# Mutating a minibinder against a plant SUMO

A lone leucine, set among the serines, threonines and basic residues near the target's N-terminus, was the most distinctive residue of this binding site. The target was a small ubiquitin-related modifier (SUMO) from the Brassicaceae, and its partner was a minibinder of 92 residues.

Target sequence: MVSSSTTISASTASKSRSLTPQRKITLKVKTQQDGREDVYKIGYNAHMKKLMDACCTKRNFEKDTVRFIFGRKELKPRQTPAQLMMEEGDIIDLVTEQGGG

Starting binder sequence: NNSLLFRKKIELPHPFIIKDKDGDEVPIHAMAEIIGNRIIYHFYLKDPDTGKKLADAGPIDSSGPVSLKELEDFAKEIVEYLDKMNPVEPLN

Predicted structure:
Amino acid sequence: MVSSSTTISASTASKSRSLTPQRKITLKVKTQQDGREDVYKIGYNAHMKKLMDACCTKRNFEKDTVRFIFGRKELKPRQTPAQLMMEEGDIIDLVTEQGGG
Amino acid sequence: NNSLLFRKKIELPHPFIIKDKDGDEVPIHAMAEIIGNRIIYHFYLKDPDTGKKLADAGPIDSSGPVSLKELEDFAKEIVEYLDKMNPVEPLN
Repeated sequence: MVSSSTTISASTASKSRSLTPQRKITLKVKTQQDGREDVYKIGYNAHMKKLMDACCTKRNFEKDTVRFIFGRKELKPRQTPAQLMMEEGDIIDLVTEQGGG
Repeated sequence: NNSLLFRKKIELPHPFIIKDKDGDEVPIHAMAEIIGNRIIYHFYLKDPDTGKKLADAGPIDSSGPVSLKELEDFAKEIVEYLDKMNPVEPLN
């Protein structure tokens, strides 16, 4: 296990540490313009910025021309699925003019 | 009867504020659980708006007190681990 190989020897006598594996969640991004759904797996405590950036890169969207909507509110980059109480399969709506439509 | 168990739980009053790779601040909270001669430092994430615990991030199990510097170093390790959790590209 990678976690076991990261044990750090310190000046104090007996000590151990480990990282807890983090939950992941599957979310769907539905582009309002063309109805396309893209599926992402993201850490439950990861910043939504990671999903938003991955989506813009995949779809070749400019970040300042798109809006991501969840629960009738625009997502903020520092929010996490945990803070938003998201569940598996939850849908994020994407609003853009760039999709050729 | 648990009256003979010397177990205390003390949340540290301030989280470690660690910057991730994007420069965003990630608060890492810790609680010290003292069990006899051992101290277990439980690290976890909280919702900054509600104070609700969101996830455990891992412990340090020590035979005595751990310096704040060392606790902060582990908090940095936690944030580095969280940074490596990238989204999976769509398969559609």

All structures were computed, not measured, as was each verdict on whether a mutation raised, lowered or preserved binding.

In the starting model, binder strand 5 and the loop after it ran alongside the target's N-terminal stretch. Binder Ala57, Pro59, Asp61 and Ser63 paired, backbone to backbone, with target Thr20, Ser18, Ser16 and Ser14. Binder helix 2 covered the intervening side chains: target Lys15, Arg17 and the leucine, Leu19. Each round mutated the incumbent, the best design so far, and was judged against it.

## Round 1: Met85→Glu

On this prediction, Met85→Glu would make binding weaker. Met85, in binder helix 2, had packed against target Gln22 and Lys24. Trading that flexible, nonpolar surface for a carboxylate may have been costly in this background, but the variant could not be placed reliably on the target. The starting design remained the incumbent.

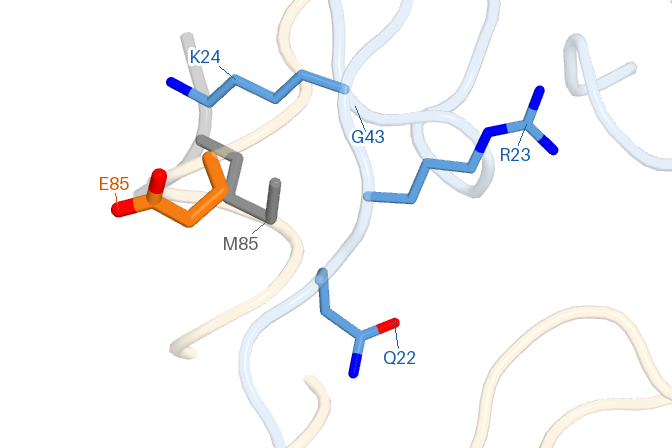
Met85→Glu, laid onto the earlier design's pose near target Gln22, Arg23, Lys24 and Gly43, with the old side chain gray, the new one orange and target residues blue. Each close-up shows one of several predicted models, with close polar atoms joined by dashes; a bond that most other predictions lack is treated as absent in the text.

## Round 2: Glu77→Val

Glu77→Val was computed to be unfavorable for binding. The glutamate, in helix 2, had formed a salt bridge with target Arg17, which valine cannot do. That loss may have mattered here, although no dependable model of the complex was available to confirm it. The mutation was dropped.

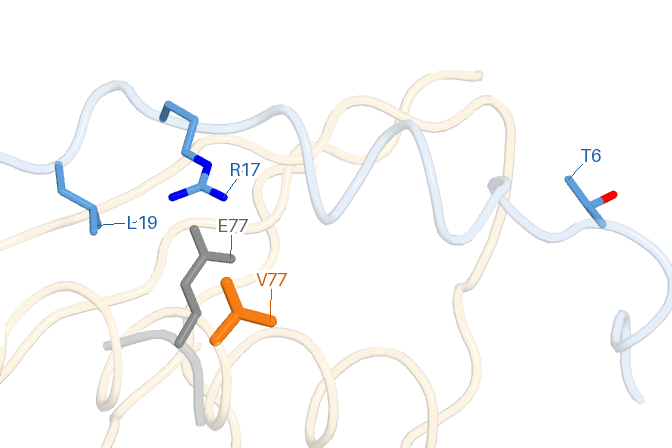
Glu77→Val with target Thr6, Arg17 and Leu19.

## Round 3: Pro59→Glu, Phe74→Glu and Met85→Glu

The binder with Pro59→Glu, Phe74→Glu and Met85→Glu was predicted to outbind the incumbent, and replaced it. Glu59 kept the backbone pairing with target Ser18, and may have suited a strand better than proline, which lacks an amide hydrogen. In helix 2, Glu74 gave up phenylalanine's contact with target Leu19 but still lay against Arg17, now with a salt bridge. Glu85 exchanged methionine's packing for a hydrogen bond from its backbone to target Lys24.

No single mutation could be credited. Met85→Glu, unfavorable alone, either behaved differently in this company or was outweighed.

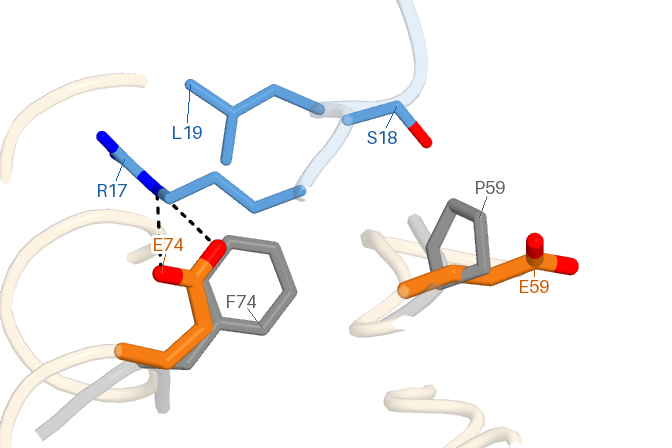
Phe74→Glu and Pro59→Glu with target Arg17, Ser18 and Leu19.

## Round 4: Glu74→Phe and Glu77→Val

Introduced together, Glu74→Phe and Glu77→Val improved the predicted affinity. Both glutamates surrendered salt bridges with target Arg17. In return, Phe74 again covered Arg17 and Leu19, and Val77 joined it against the leucine, suggesting that a shared nonpolar patch was worth more than the two charge pairs.

The same Phe74 and Val77 had fared poorly in round 2, without Glu59 and Glu85, so background evidently mattered. The new incumbent differed from the start by Glu59, Val77 and Glu85.

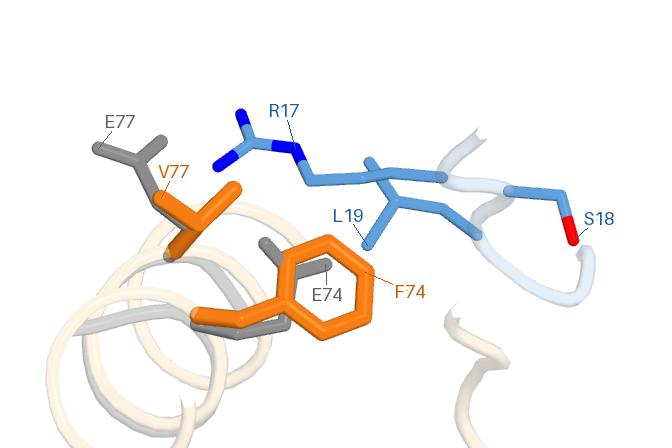
Glu74→Phe and Glu77→Val with target Arg17, Ser18 and Leu19.

## Round 5: Gly58→Ser

With the incumbent as the baseline, Gly58→Ser sharply lowered the computed affinity and was rejected. The backbone of Gly58, in strand 5, had hydrogen-bonded to target Thr20. The variant gave no trustworthy bound arrangement, so its contacts could not explain the drop.

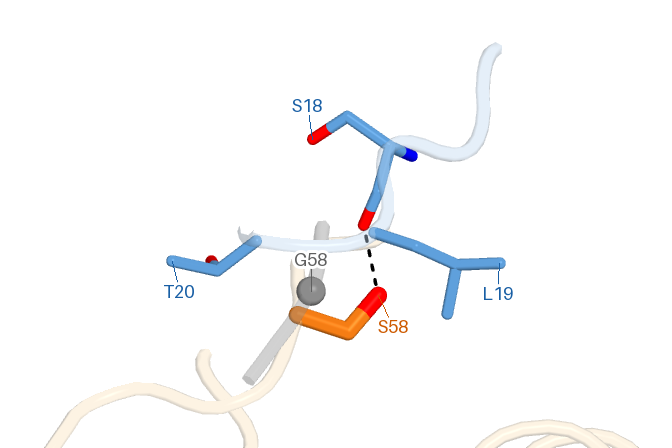
Gly58→Ser with target Ser18, Leu19 and Thr20.

## Round 6: Glu59→Gln, Leu71→Ile and Val77→Leu

With Glu59→Gln, Leu71→Ile and Val77→Leu in place, modelled binding was about the same as for the incumbent, which was retained. Gln59 preserved the backbone bond to target Ser18, and position 71 in helix 2 made no lasting contact in either form. Leu77 did not keep valine's packing against target Leu19, at no evident net cost.

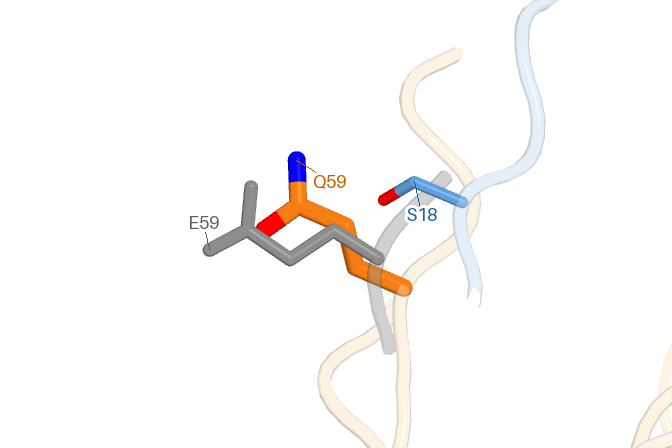
Glu59→Gln with target Ser18.

## Round 7: Ala57→Pro

By the calculation, Ala57→Pro would weaken binding, and it was not kept. Pro57 still paired with the backbone of target Thr20, but its neighbors shifted. Binder Asp56 switched its backbone hydrogen bond from target Gln22 to Thr20, and binder Tyr81 gained contacts with that threonine. Meanwhile, binder Gly58 lost its bond to Thr20, and Val77 came away from target Leu19. Proline's rigid ring probably distorted the strand.

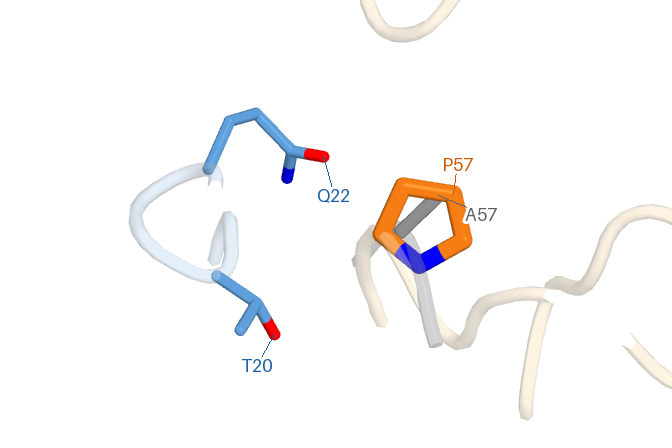
Ala57→Pro with target Thr20 and Gln22.

## Round 8: Asp24→Tyr

Asp24→Tyr was predicted to be favorable for binding. The aspartate, in binder strand 3, had made a salt bridge with target Arg78. Tyrosine instead spread across target His47, Lys49, Pro77 and Arg78. An aromatic ring can rest against other rings and the hydrocarbon stems of basic side chains, which plausibly suited this patch better than a single charge pair.

Elsewhere, binder Asp22 reached target Lys49, Glu70 bridged to target Arg17, and the backbone of Asp83 bonded to target Lys50, while Tyr81 left target Pro21. Tyr24 was carried forward.

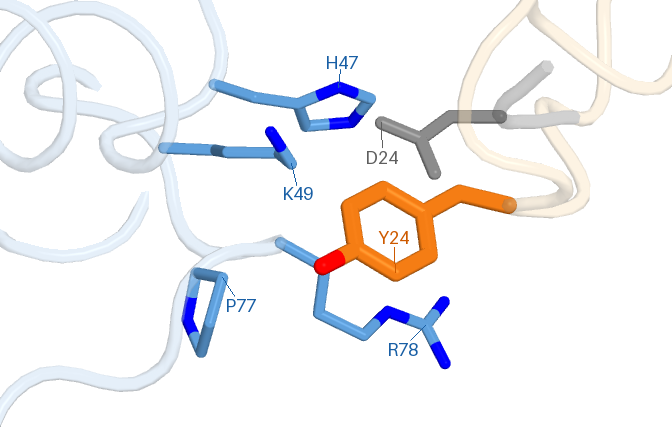
Asp24→Tyr with target His47, Lys49, Pro77 and Arg78.

## Round 9: Leu54→Lys

The binder with Leu54→Lys was predicted to underperform the incumbent by a wide margin. Leu54, in strand 5, had rested on target Ala82, whereas lysine only grazed target Asn45, Thr80 and Gln83. A charged side chain was probably a poor substitute at this small nonpolar contact, and leucine stayed.

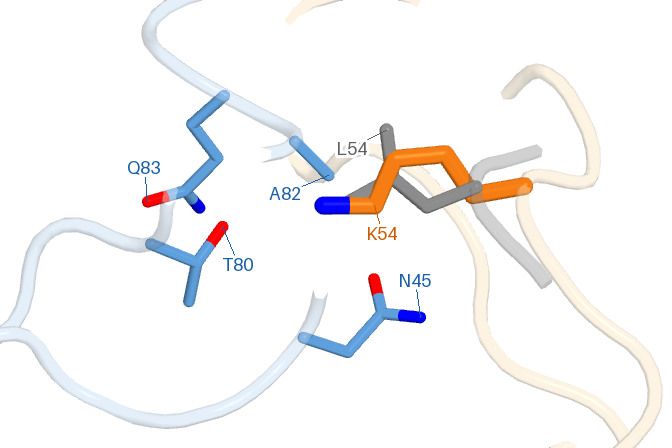
Leu54→Lys with target Asn45, Thr80, Ala82 and Gln83.

## Round 10: Pro87→Glu

Introduced into the binder's C-terminal loop, Pro87→Glu gave an improved computed affinity and joined the incumbent. Both residues merely brushed target Lys41, so direct contact did not explain the gain.

Binder Asp22 acquired a salt bridge with target Lys50 as binder Asp83 lost its bonds to that lysine. Tyr81 settled against target Thr20, Glu85 bonded to the backbone of target Gln22, and Ile78 drew back from target Leu19. Removing proline may have let the loop and its surroundings readjust.

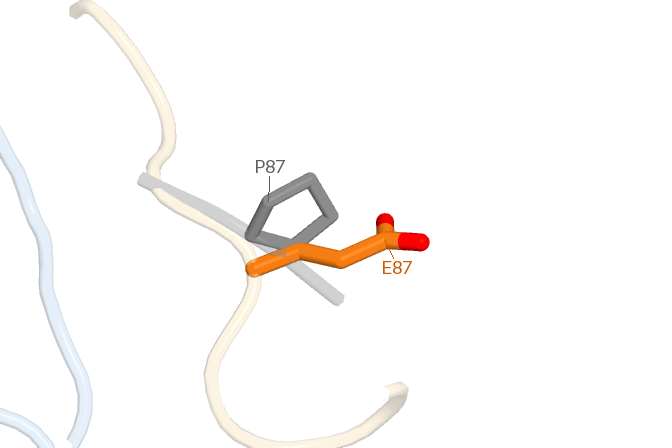
Pro87→Glu, with no target residue near enough to be drawn.

## Round 11: Ile78→Val

Relative to the incumbent, Ile78→Val kept predicted affinity at baseline and was not adopted. Either side chain at this helix 2 position only skimmed target Leu19, so shortening it presumably sacrificed little. Binder Asp56 lost its packing against target Thr20 without apparent penalty.

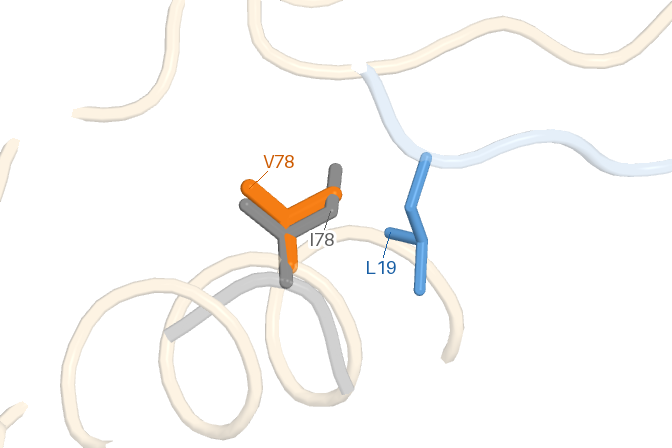
Ile78→Val with target Leu19.

## Round 12: Val77→Leu

With Val77→Leu in place, binding was expected to be about as strong as the incumbent's. Leucine made only glancing contact with target Arg17 and Leu19, but binder Ile78 moved back against Leu19, perhaps compensating. Tyr81 shifted from target Thr20 to Pro21, Asp56 left target Thr20, and Glu85 lost its bond to target Gln22. Val77 was retained.

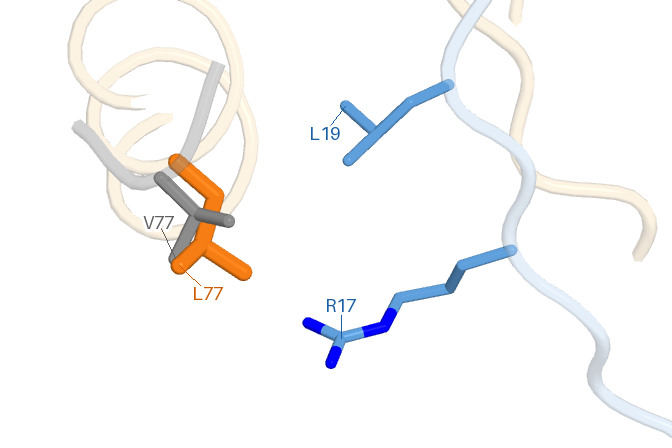
Val77→Leu with target Arg17 and Leu19.

## Round 13: Glu59→Gly

On this prediction, Glu59→Gly would make little difference to binding. Glycine maintained the backbone pairing with target Ser18 and added a hydrogen bond from its backbone to the same serine. As with glutamine in round 6, the contact seemed to depend on the main chain and not on charge. The incumbent kept Glu59.

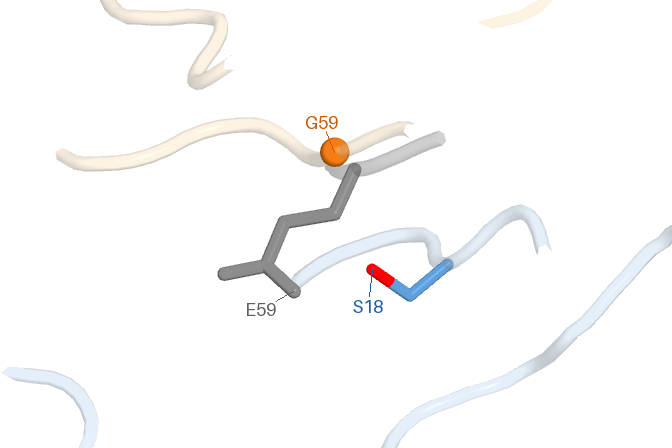
Glu59→Gly with target Ser18.

## Round 14: Asp56→Glu

Asp56→Glu was neutral for modelled binding and was set aside. Both acids, in strand 5, lay against target Thr20 and hydrogen-bonded through their backbone to target Gln22. The extra methylene apparently neither obstructed the interface nor reached anything new.

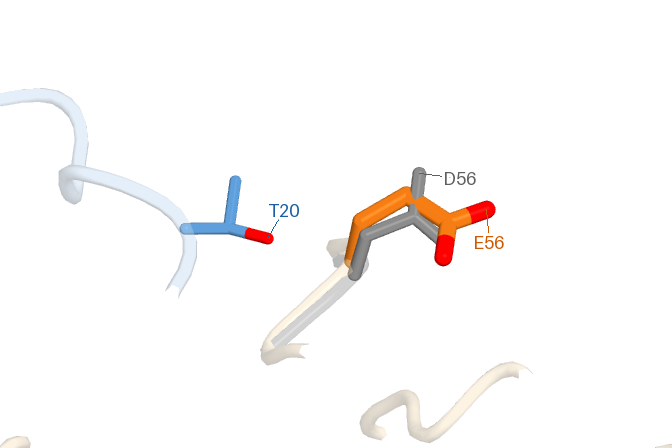
Asp56→Glu with target Thr20.

## Round 15: Ser63→Asn

The binder with Ser63→Asn roughly matched the incumbent in predicted binding. This loop position stayed paired with the backbone of target Ser14, and asparagine replaced serine's side-chain hydrogen bond with one of its own to the same residue. Either small polar side chain seemed adequate, and Ser63 remained.

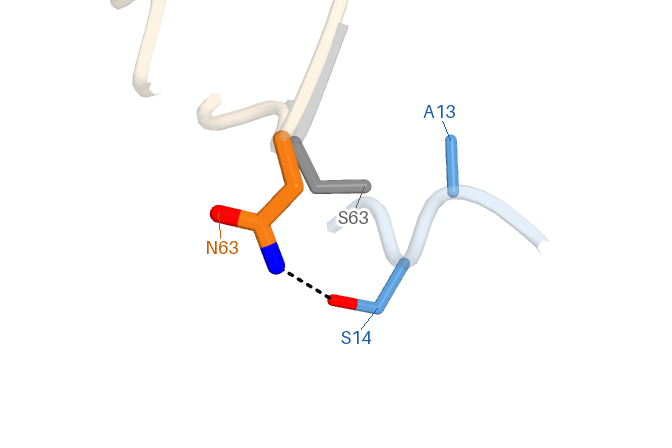
Ser63→Asn with target Ala13 and Ser14.

## Round 16: Ile60→Arg

Introduced into strand 5, Ile60→Arg left the computed affinity essentially conserved. Isoleucine had scarcely reached target Ser16 and Arg17. Arginine packed against Arg17 but brought positive charge close to it and to target Lys15. Binder Glu70 lost its salt bridges to both, and Ser63 lost its backbone pairing with target Ser14. New packing, including Ile78 against target Leu19, may have offset these losses. The incumbent stood.

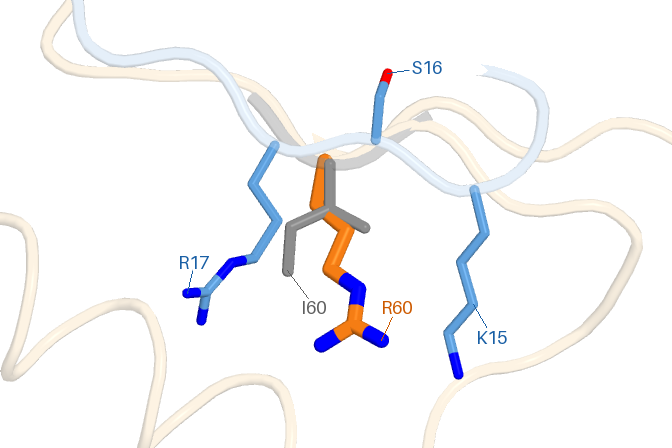
Ile60→Arg with target Lys15, Ser16 and Arg17.

## Round 17: Glu59→Asn and Ile78→Asp

Against the incumbent, Glu59→Asn with Ile78→Asp lowered the predicted affinity, and the pair was discarded. Asn59 still paired with target Ser18 and Asp78 remained at the fringe of target Leu19, but binder Gly58 lost its bond to target Thr20. Because position 59 had proved tolerant, a carboxylate beside the nonpolar patch was the likelier cause, though neither mutation was tested alone.

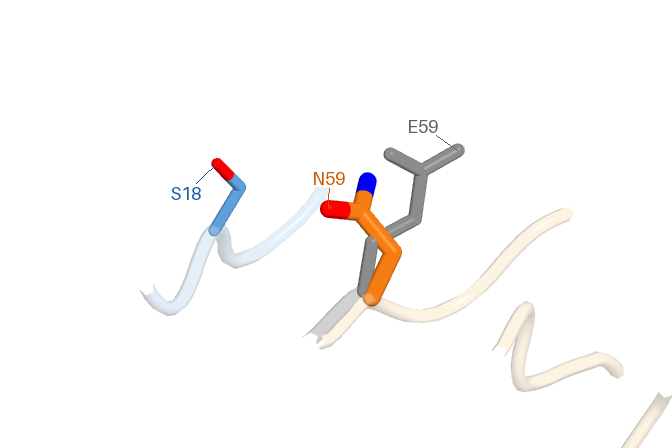
Glu59→Asn with target Ser18.

## Round 18: Ser63→Leu, Val77→Ile and Leu91→Tyr

With Ser63→Leu, Val77→Ile and Leu91→Tyr in place, modelled binding was weaker than for the incumbent. Leu63 kept the backbone pairing with target Ser14 but traded a side-chain hydrogen bond for packing, and Ile77 still covered target Leu19.

In the binder's tail, Tyr91 held on to target Val39 but lacked leucine's contacts with Tyr40 and Lys41. Neighboring Asn92 let go of target Glu37 and Asp38, and Glu85 lost its bond to target Gln22, although Glu89 gained a salt bridge with target Lys24. A poorer fit of the tail was a plausible cause, but the three effects could not be separated. None of the mutations was kept.

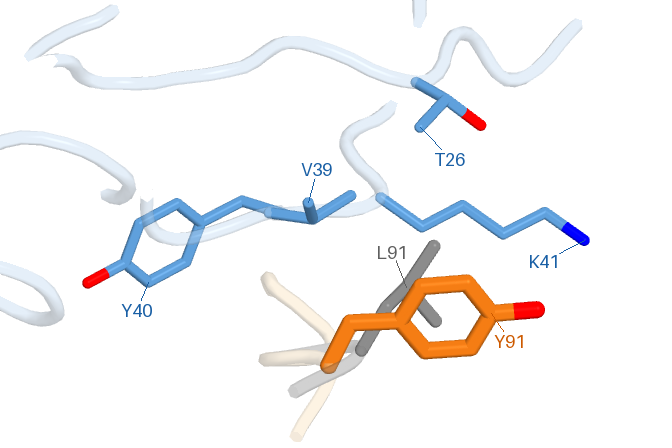
Leu91→Tyr with target Thr26, Val39, Tyr40 and Lys41.

## Round 19: Gly58→Ser

On this prediction, Gly58→Ser would leave binding about the same, and the incumbent was retained. In place of glycine's bond to target Thr20, serine hydrogen-bonded to the backbone of target Ser18 and packed against Leu19. Binder Phe74 lost contact with that leucine, while Tyr81 gained a bond to the backbone of target Thr20.

The identical mutation had caused a large predicted loss in round 5. Only Tyr24 and Glu87 had been added since, so they may have anchored the complex well enough to absorb a local rearrangement.

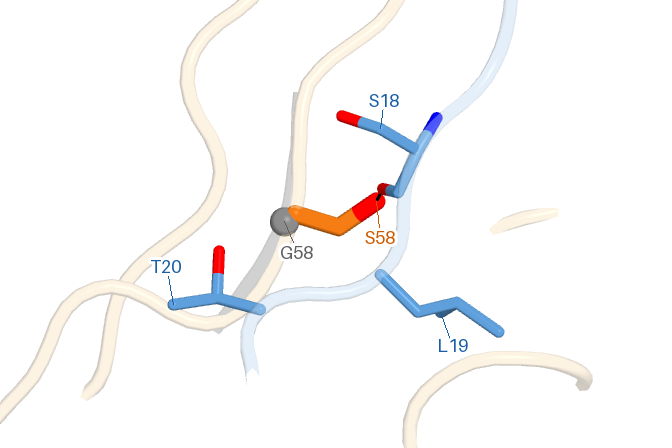
Gly58→Ser with target Ser18, Leu19 and Thr20.

## The resulting design: Asp24→Tyr, Pro59→Glu, Glu77→Val, Met85→Glu and Pro87→Glu

The best design overall was the incumbent established in round 10, which was predicted to bind far better than the starting design.

Final binder sequence: NNSLLFRKKIELPHPFIIKDKDGYEVPIHAMAEIIGNRIIYHFYLKDPDTGKKLADAGEIDSSGPVSLKELEDFAKVIVEYLDKENEVEPLN

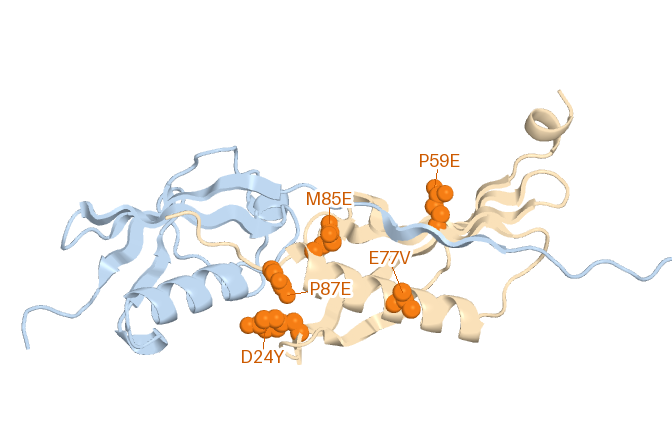
The whole final complex, with the target pale blue, the binder pale orange and the side chains that differ from the start shown as orange spheres.

The predictions favored, first, a binder that paired with target Ser14 to Thr20 through the backbone of positions 57 to 63. Side chains along this edge were often interchangeable: position 59 accepted glutamate, glutamine or glycine, position 63 serine or asparagine, and nearby position 56 either acid. Glycine was the safer residue at 58, since serine was tolerated only in the later background.

Second, they favored nonpolar cover for target Leu19, supplied by binder Phe74, Val77 and Tyr81, with Glu70 meeting target Lys15 and Arg17 alongside. Farther away, they preferred an aromatic ring at binder position 24, against target His47, Lys49 and Arg78, and leucine at 54, although that residue was not a steady contact in the final model. Glutamate was preferred to proline at 87. Beyond it, binder Val88 lay among target Tyr40, Ile42, Lys50, Leu51 and Ala54, while binder Glu89 and Leu91 paired with the backbone of target Lys41 and Val39.

The predictions argued against proline at binder position 57 and, strongly, lysine at 54. Aspartate at 78 and tyrosine at 91 were suspect, though tested only in combinations. Val77 and Glu85 each lost when tried alone in the starting design, so they were favored only in the company of other mutations.